# Design review: a minibinder against acylphosphatase

The target is an acylphosphatase from Carnobacteriaceae, a small enzyme that hydrolyzes acyl phosphates.

Target sequence: MGSLFKDFFDQGKNRDSSGEVIYTNDPLGSSGKQKMRAEISGRVQGVGFRFSTKQSADELGVKGIVRNEPDGTVYVEGVGEQDQLNRFIEALRKGPSPAAEVEKVVVTYDQNIEEKSNFSQAN

The site spans the target's N-terminal helix, the loop and helix from Gly46 to Asp58, a loop around Pro98, and the C-terminal residues Ser120 to Asn123.

Starting binder: MSLEERYEEVVKELKEEVEELKRLGFPITFDSQFEKLRRFAGPDVSDEEFINILEDMIVMLKYKREQEENQ

In silico complex, binder last:
């Protein structure tokens, strides 16, 4: 049995997840830094989702926040290059923690999002 | 509950979960896991954010333990 900590930090999601990604708009511009917010629904609270989301963001170089919402969804902001964000969104869709069961990821590109210096958990 | 009290309770619970996994045969210690969590959180993390990270780690350890006991 390997290190338990490594089980949560070094694993990408190996599970085939059927979560759906819905984009409400297109990214602004053809290149450069993009900013998005996402609403994730499913079995996503109380399952280590925020912890695993920060892990993925740090590995990919994505900056932003993740927090639990009162309605049972998880809210995420992500800022990075489009390819970094695409990989990050795929990680969210698959469920970045082994206990998560993601049903839907609704992504909105939003240039009003404040760029943070790191990726952090809120709430 | 104060942030300090919440921290003390969360650390106690983390210790308990690590001990449970040790009993199941996992080669871990509280000190090794806590040090890794400090490195994960980073040097500029707020106390509240660090506590949230510890709480999420507790959830993940409980999930792992339940899977081992059921499988």
């Amino acid at each position: 049995m390997g290190s338990l900590f490594k089980d949560f930090f070094d694993q990408g999601k190996n599970r085939d997840s059927s979560g759906e990604v819905i984009y409400t708009n297109d990214p602004l511009g053809s290149s450069g830094k993009q900013k998005m917010r996402a609403e994730i629904s499913g079995r996503v609270q109380g399952v280590g989702f925020r912890f695993s989301t920060k892990q993925s963001a740090d590995e990919l170089g994505v900056k932003g926040i993740v927090r639990n919402e009162p309605d049972g969804t998880v809210y995420v902001e992500g800022v990075g290059e489009q390819d970094q964000l695409n990989r990050f969104i795929e990680a969210l869709r698959k469920g970045p923690s082994p206990a998560a069961e993601v049903e839907k990821v609704v992504v909105t590109y939003d240039q009003n999002i404040e760029e943070k210096s790191n990726f952090s958990q809120a709430n | 509950m104060s942030l300090e009290e919440r921290y003390e309770e969360v650390v106690k619970e983390l210790k308990e979960e690590v001990e449970e996994l040790k009993r199941l045969g996992f080669p871990i210690t509280f000190d090794s896991q806590f040090e890794k969590l400090r490195r994960f959180a980073g040097p500029d993390v707020s106390d509240e954010e660090f506590i949230n990270i510890l709480e999420d780690m507790i959830v993940m350890l409980k999930y792992k333990r339940e899977q081992e006991e059921n499988q």

This helical, 71-residue minibinder is the first baseline, and it has no reliable placement on the target. All structures here are predicted, and every outcome is computed from them rather than measured.

## Round 1: V59H and Y63F

Together, V59H and Y63F in helix 3 are predicted to destabilize the complex. One adds polarity and the other removes a hydroxyl, but neither baseline nor variant docks reliably, so contacts cannot explain the result.

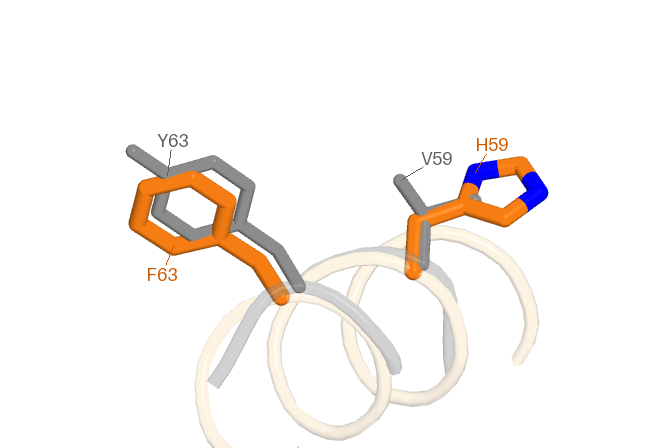
V59H and Y63F, with the old binder overlaid on the new pose, old side chains gray, new ones orange, and no target residue (otherwise blue) near enough to draw. Each close-up shows one of several predicted models, with close polar atoms joined by dashes; the description keeps to bonds found in a majority of the models.

## Round 2: L37I

The predicted effect of L37I in helix 2 is negative. The binder's placement stays uncertain, though isoleucine's lower helix propensity may contribute.

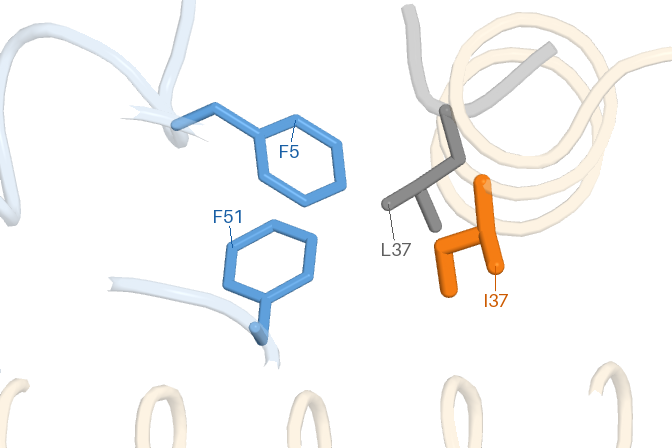
L37I with target Phe5 and Phe51.

## Round 3: D56W

D56W in helix 3 is predicted to destabilize the complex. A small acid becomes a bulky aromatic, with no dependable interface to interpret before or after.

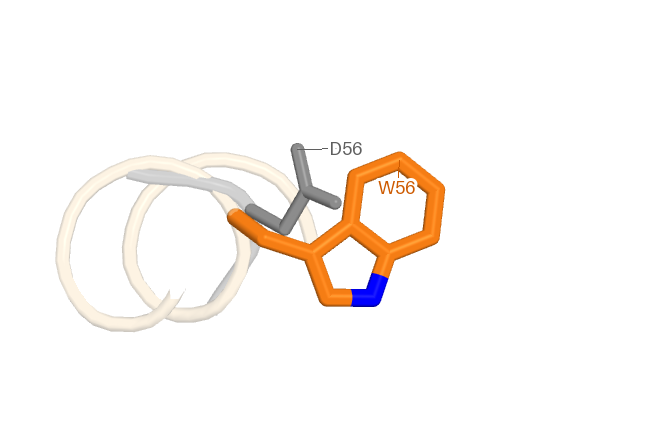
D56W, with the old binder overlaid on the new pose and no target residue in range.

## Round 4: E49D and I53A

Pairing E49D with I53A has a negative predicted effect. Both shorten helix 3 side chains, and the binding mode remains unresolved, leaving the cause open. The starting design is still the baseline.

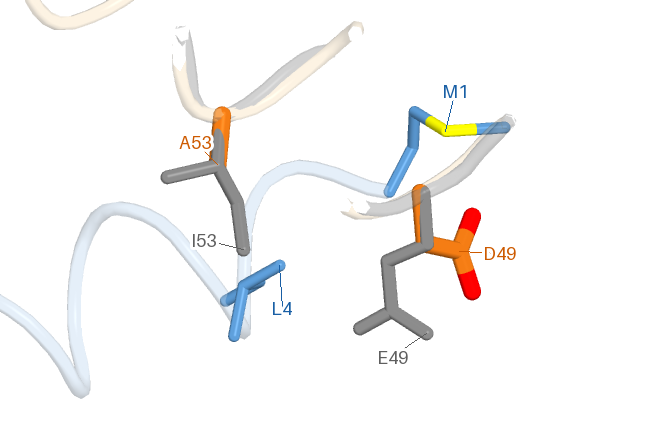
E49D and I53A with target Met1 and Leu4, the old binder overlaid on the new pose.

## Round 5: M57F

M57F in helix 3 is predicted to stabilize the complex. The binder now adopts a defined pose, with its Phe57 against target Phe5, Phe8 and Phe51. A rigid ring plausibly fits this aromatic cluster better than flexible methionine, tying the binder to both target helices. M57F enters the baseline.

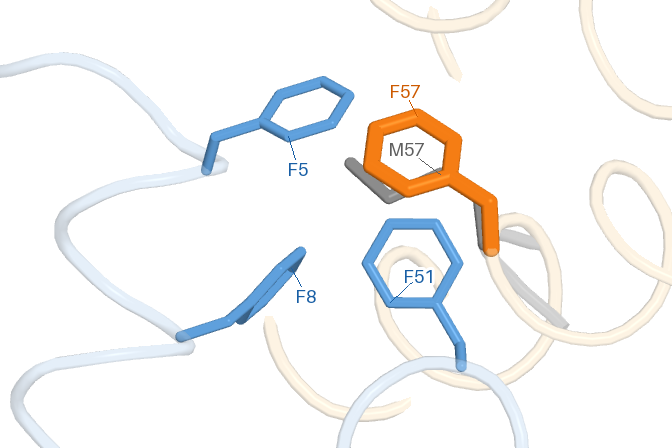
M57F with target Phe5, Phe8 and Phe51.

## Round 6: A41P and F57A

For A41P with F57A, the predicted effect is strongly negative. In the baseline, binder Ala41 only grazes target Lys54, while Phe57 fills the aromatic cluster; the variant has no settled pose. Losing the ring is a likely cause, but proline may also distort helix 2.

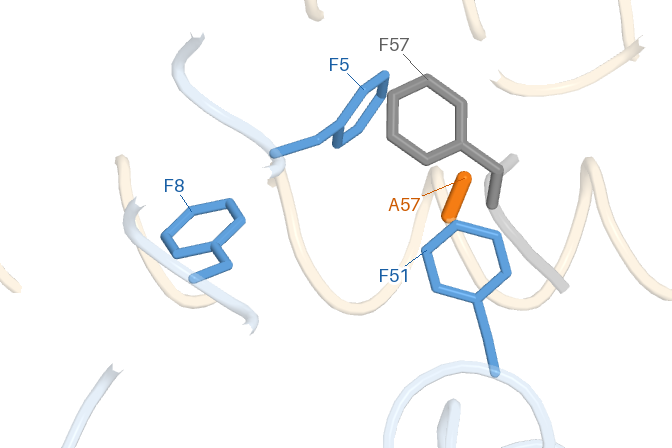
F57A with target Phe5, Phe8 and Phe51.

## Round 7: I53S

I53S is predicted to destabilize the complex greatly. Binder Ile53 rests against target Phe51 and Gln121, and with serine the docking becomes uncertain. This baseline seems to depend on that nonpolar contact.

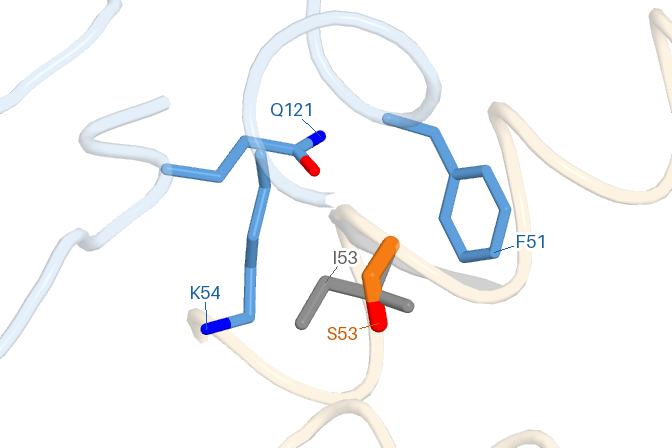
I53S with target Phe51, Lys54 and Gln121.

## Round 8: V59D

The predicted effect of V59D is negative. Binder Val59 meets target Val47, whereas the variant cannot be placed reliably. A carboxylate is probably costly to desolvate beside that hydrophobic side chain.

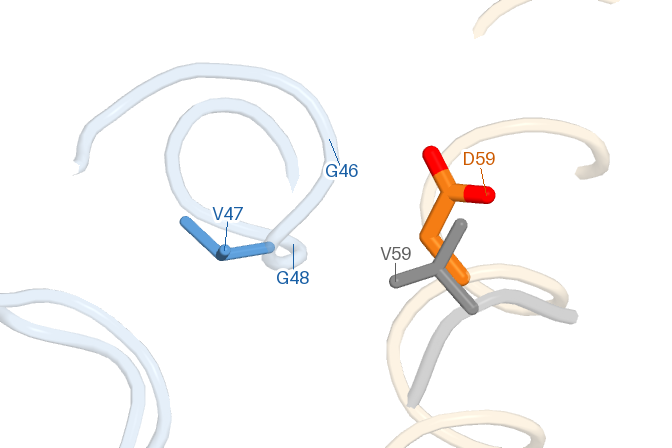
V59D with target Gly46, Val47 and Gly48.

## Round 9: F26E and E49D

F26E and E49D together are predicted to destabilize the complex severely. The binder's loop residue Phe26 covers target Met1 and Leu4, while its Glu49 lies along target Ser120 and Gln121, hydrogen bonding to the latter's backbone. The variant loses the defined pose, perhaps through charge at a greasy patch, aspartate's shorter reach, or both.

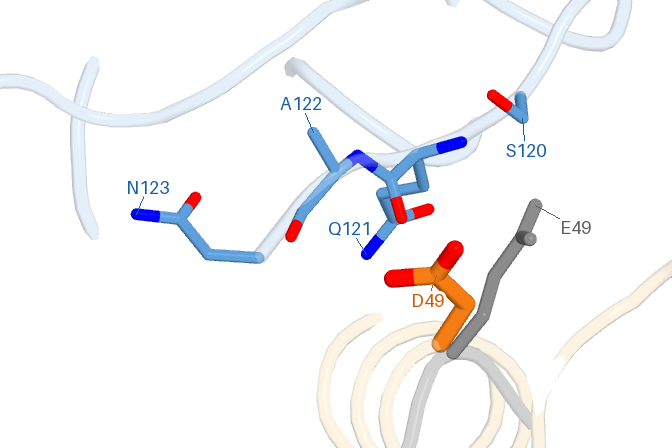
E49D overlaid on the earlier pose, with target Ser120, Gln121, Ala122 and Asn123.

## Round 10: M60F

M60F in helix 3 has a large negative predicted effect. Binder Met60 fits among target Phe8, Gly48 and Phe51, and no clear pose survives the mutation. Despite the aromatic neighbors, this space may be too tight for a ring.

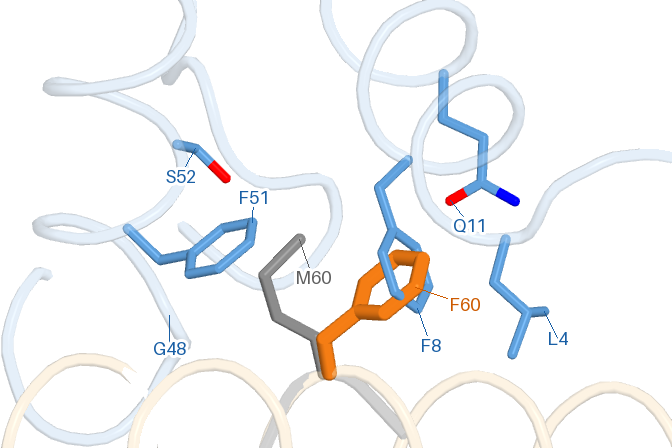
M60F overlaid on the earlier pose, with target residues including Phe8, Gly48 and Phe51.

## Round 11: F57A and V59D

Combining F57A and V59D is predicted to destabilize the complex sharply. The binder gives up its hydrophobic partners for the target's phenylalanine cluster and Val47, and its placement becomes unreliable. The drop exceeds that of V59D alone, which suggests that the Phe57 ring matters in its own right.

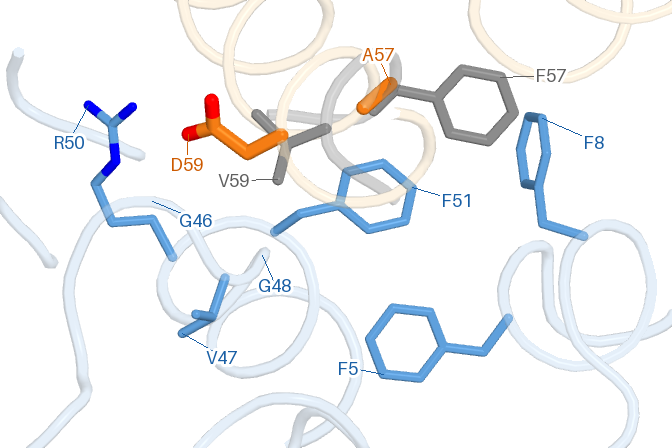
F57A and V59D with target residues including Phe5, Phe8, Val47 and Phe51.

## Round 12: N52L

The predicted effect of N52L in helix 3 is positive. Binder Asn52 hydrogen bonds through its backbone to target Gln121, and also touches target Asn123 and bonds to its backbone. Leucine trades these bonds for packing against target Ala122 and Asn123, possibly a good exchange because water competes for exposed hydrogen bonds.

Contacts also shift elsewhere: binder Phe26 leaves target Met1 and Leu4, binder Ile28 leaves Leu4, and both reach target Phe8, while binder Lys36 picks up Leu4. The gain may therefore not be purely local. N52L is carried forward.

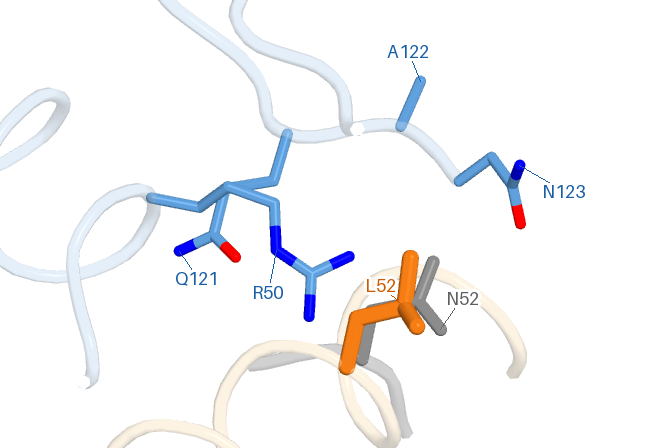
N52L with target Arg50, Gln121, Ala122 and Asn123.

## Round 13: P27K and T29D

P27K and T29D are jointly predicted to stabilize the complex. Neither binder loop position touches the target consistently, before or after, so contacts do not explain the gain. A change in loop shape or charge is one possibility. Both mutations join the baseline.

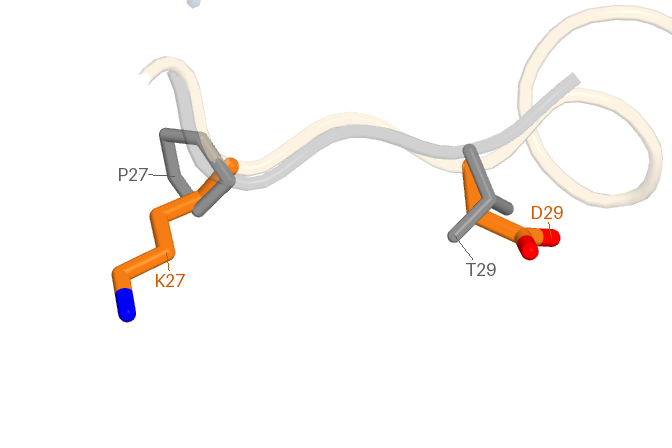
P27K and T29D, with no target residue close enough to show.

## Round 14: D56T

With D56T, the predicted effect is strongly negative. Binder Asp56 sits against target Gly48, Arg50 and Phe51, hydrogen bonds to the Arg50 and Phe51 backbone, and forms a salt bridge with Arg50. A carboxylate suits the start of a helix, where backbone amides lack partners. Neutral threonine probably cannot fill this role, and the variant has no trustworthy pose.

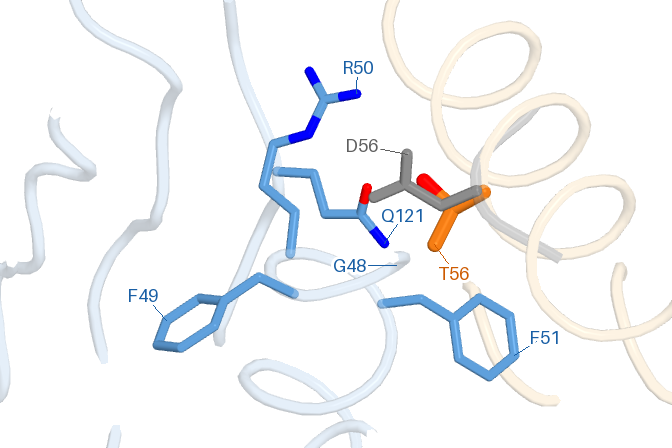
D56T overlaid on the earlier pose, with target residues including Gly48, Arg50 and Phe51.

## Round 15: I53L and F57Y

I53L with F57Y is predicted to destabilize the complex greatly. The binder still docks: its residue 53 keeps target Phe51 but exchanges Gln121 for Lys54, and its residue 57 adds target Phe9 to Phe5 and Phe51. Burying a hydroxyl among phenylalanines may be costly, or leucine may fit poorly; the two effects cannot be separated. Neither mutation is kept.

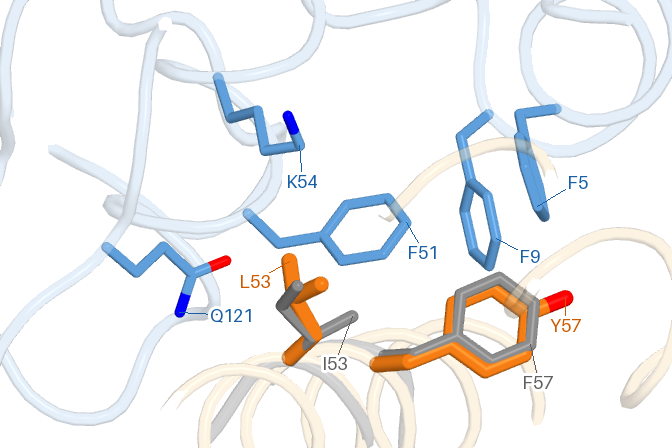
I53L and F57Y with target Phe5, Phe9, Phe51, Lys54 and Gln121.

## Round 16: I53S and M60I

The pair I53S and M60I has a positive predicted effect. Binder Ser53 replaces packing against target Phe51 and Gln121 with a hydrogen bond to Gln121. Binder Ile60 retains methionine's current partners, target Phe9, Gly48 and Phe51. Elsewhere, binder Leu21 and Leu61 gain contact with target Phe8, and binder Lys36 with target Gly2.

Since I53S alone is strongly unfavorable in round 7, its effect appears to depend on context. Ile60, the mutations adopted in between, or both may seat the binder so that serine can make its bond. Both mutations are kept.

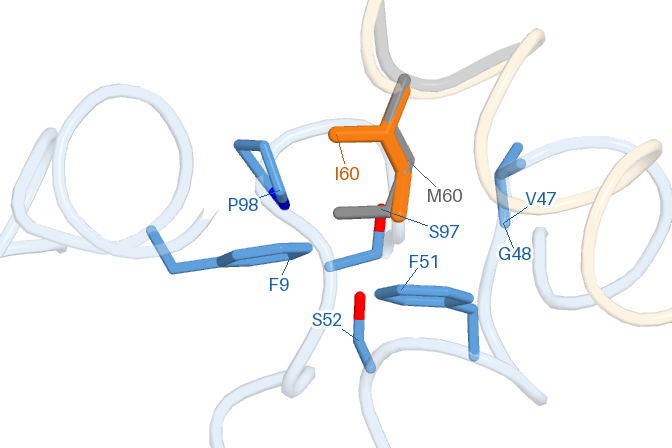
M60I with target residues including Phe9, Gly48 and Phe51.

## The resulting design

The best design comes from round 16 and carries P27K, T29D, N52L, I53S, M57F and M60I. It is predicted to form a far more stable complex than the starting binder, with a confidently modelled interface.

Final binder: MSLEERYEEVVKELKEEVEELKRLGFKIDFDSQFEKLRRFAGPDVSDEEFILSLEDFIVILKYKREQEENQ

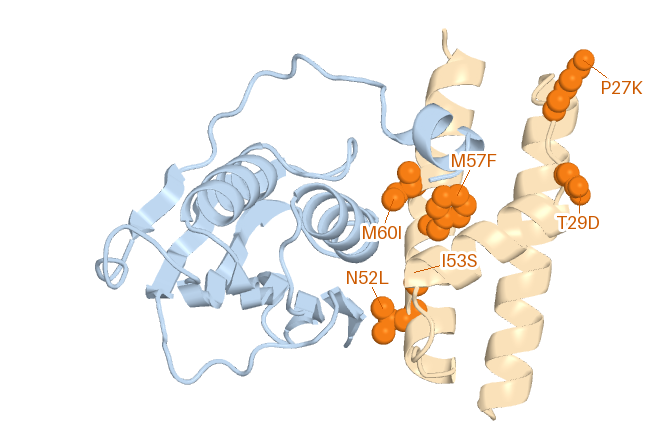
The final complex, with the target pale blue, the binder pale orange, and side chains that differ from the start as orange spheres.

## What this target wants from a binder

The predictions favor an interface carried by binder helix 3, with a hydrophobic center beside a charged anchor. Position 57 favors phenylalanine, which ends up among target Leu4, Phe5, Phe9 and Phe51. Position 56 favors aspartate, engaging target Arg50 and the adjacent backbone.

Around them, the models prefer aliphatic binder side chains: valine at 59 against target Val47, isoleucine or methionine at 60 over target Gly48, and leucine at 52 along the target's C-terminus. Binder Glu49 and Ser53 hydrogen bond to target Gln121, although Glu49 is never varied alone and serine is favored only in the final combination. From helix 2, binder Leu37 and Phe40 add cover over target Phe51, a role inferred from the modelled contacts.

The predictions argue against replacing Asp56 with threonine or tryptophan, placing an acid at 59, or putting phenylalanine at 60. Alanine or tyrosine at 57 and aspartate at 49 also look unfavorable, though only paired mutations test them. On this aromatic surface, the computed preference is for side chains matched to each space, and extra bulk alone does not ensure a gain.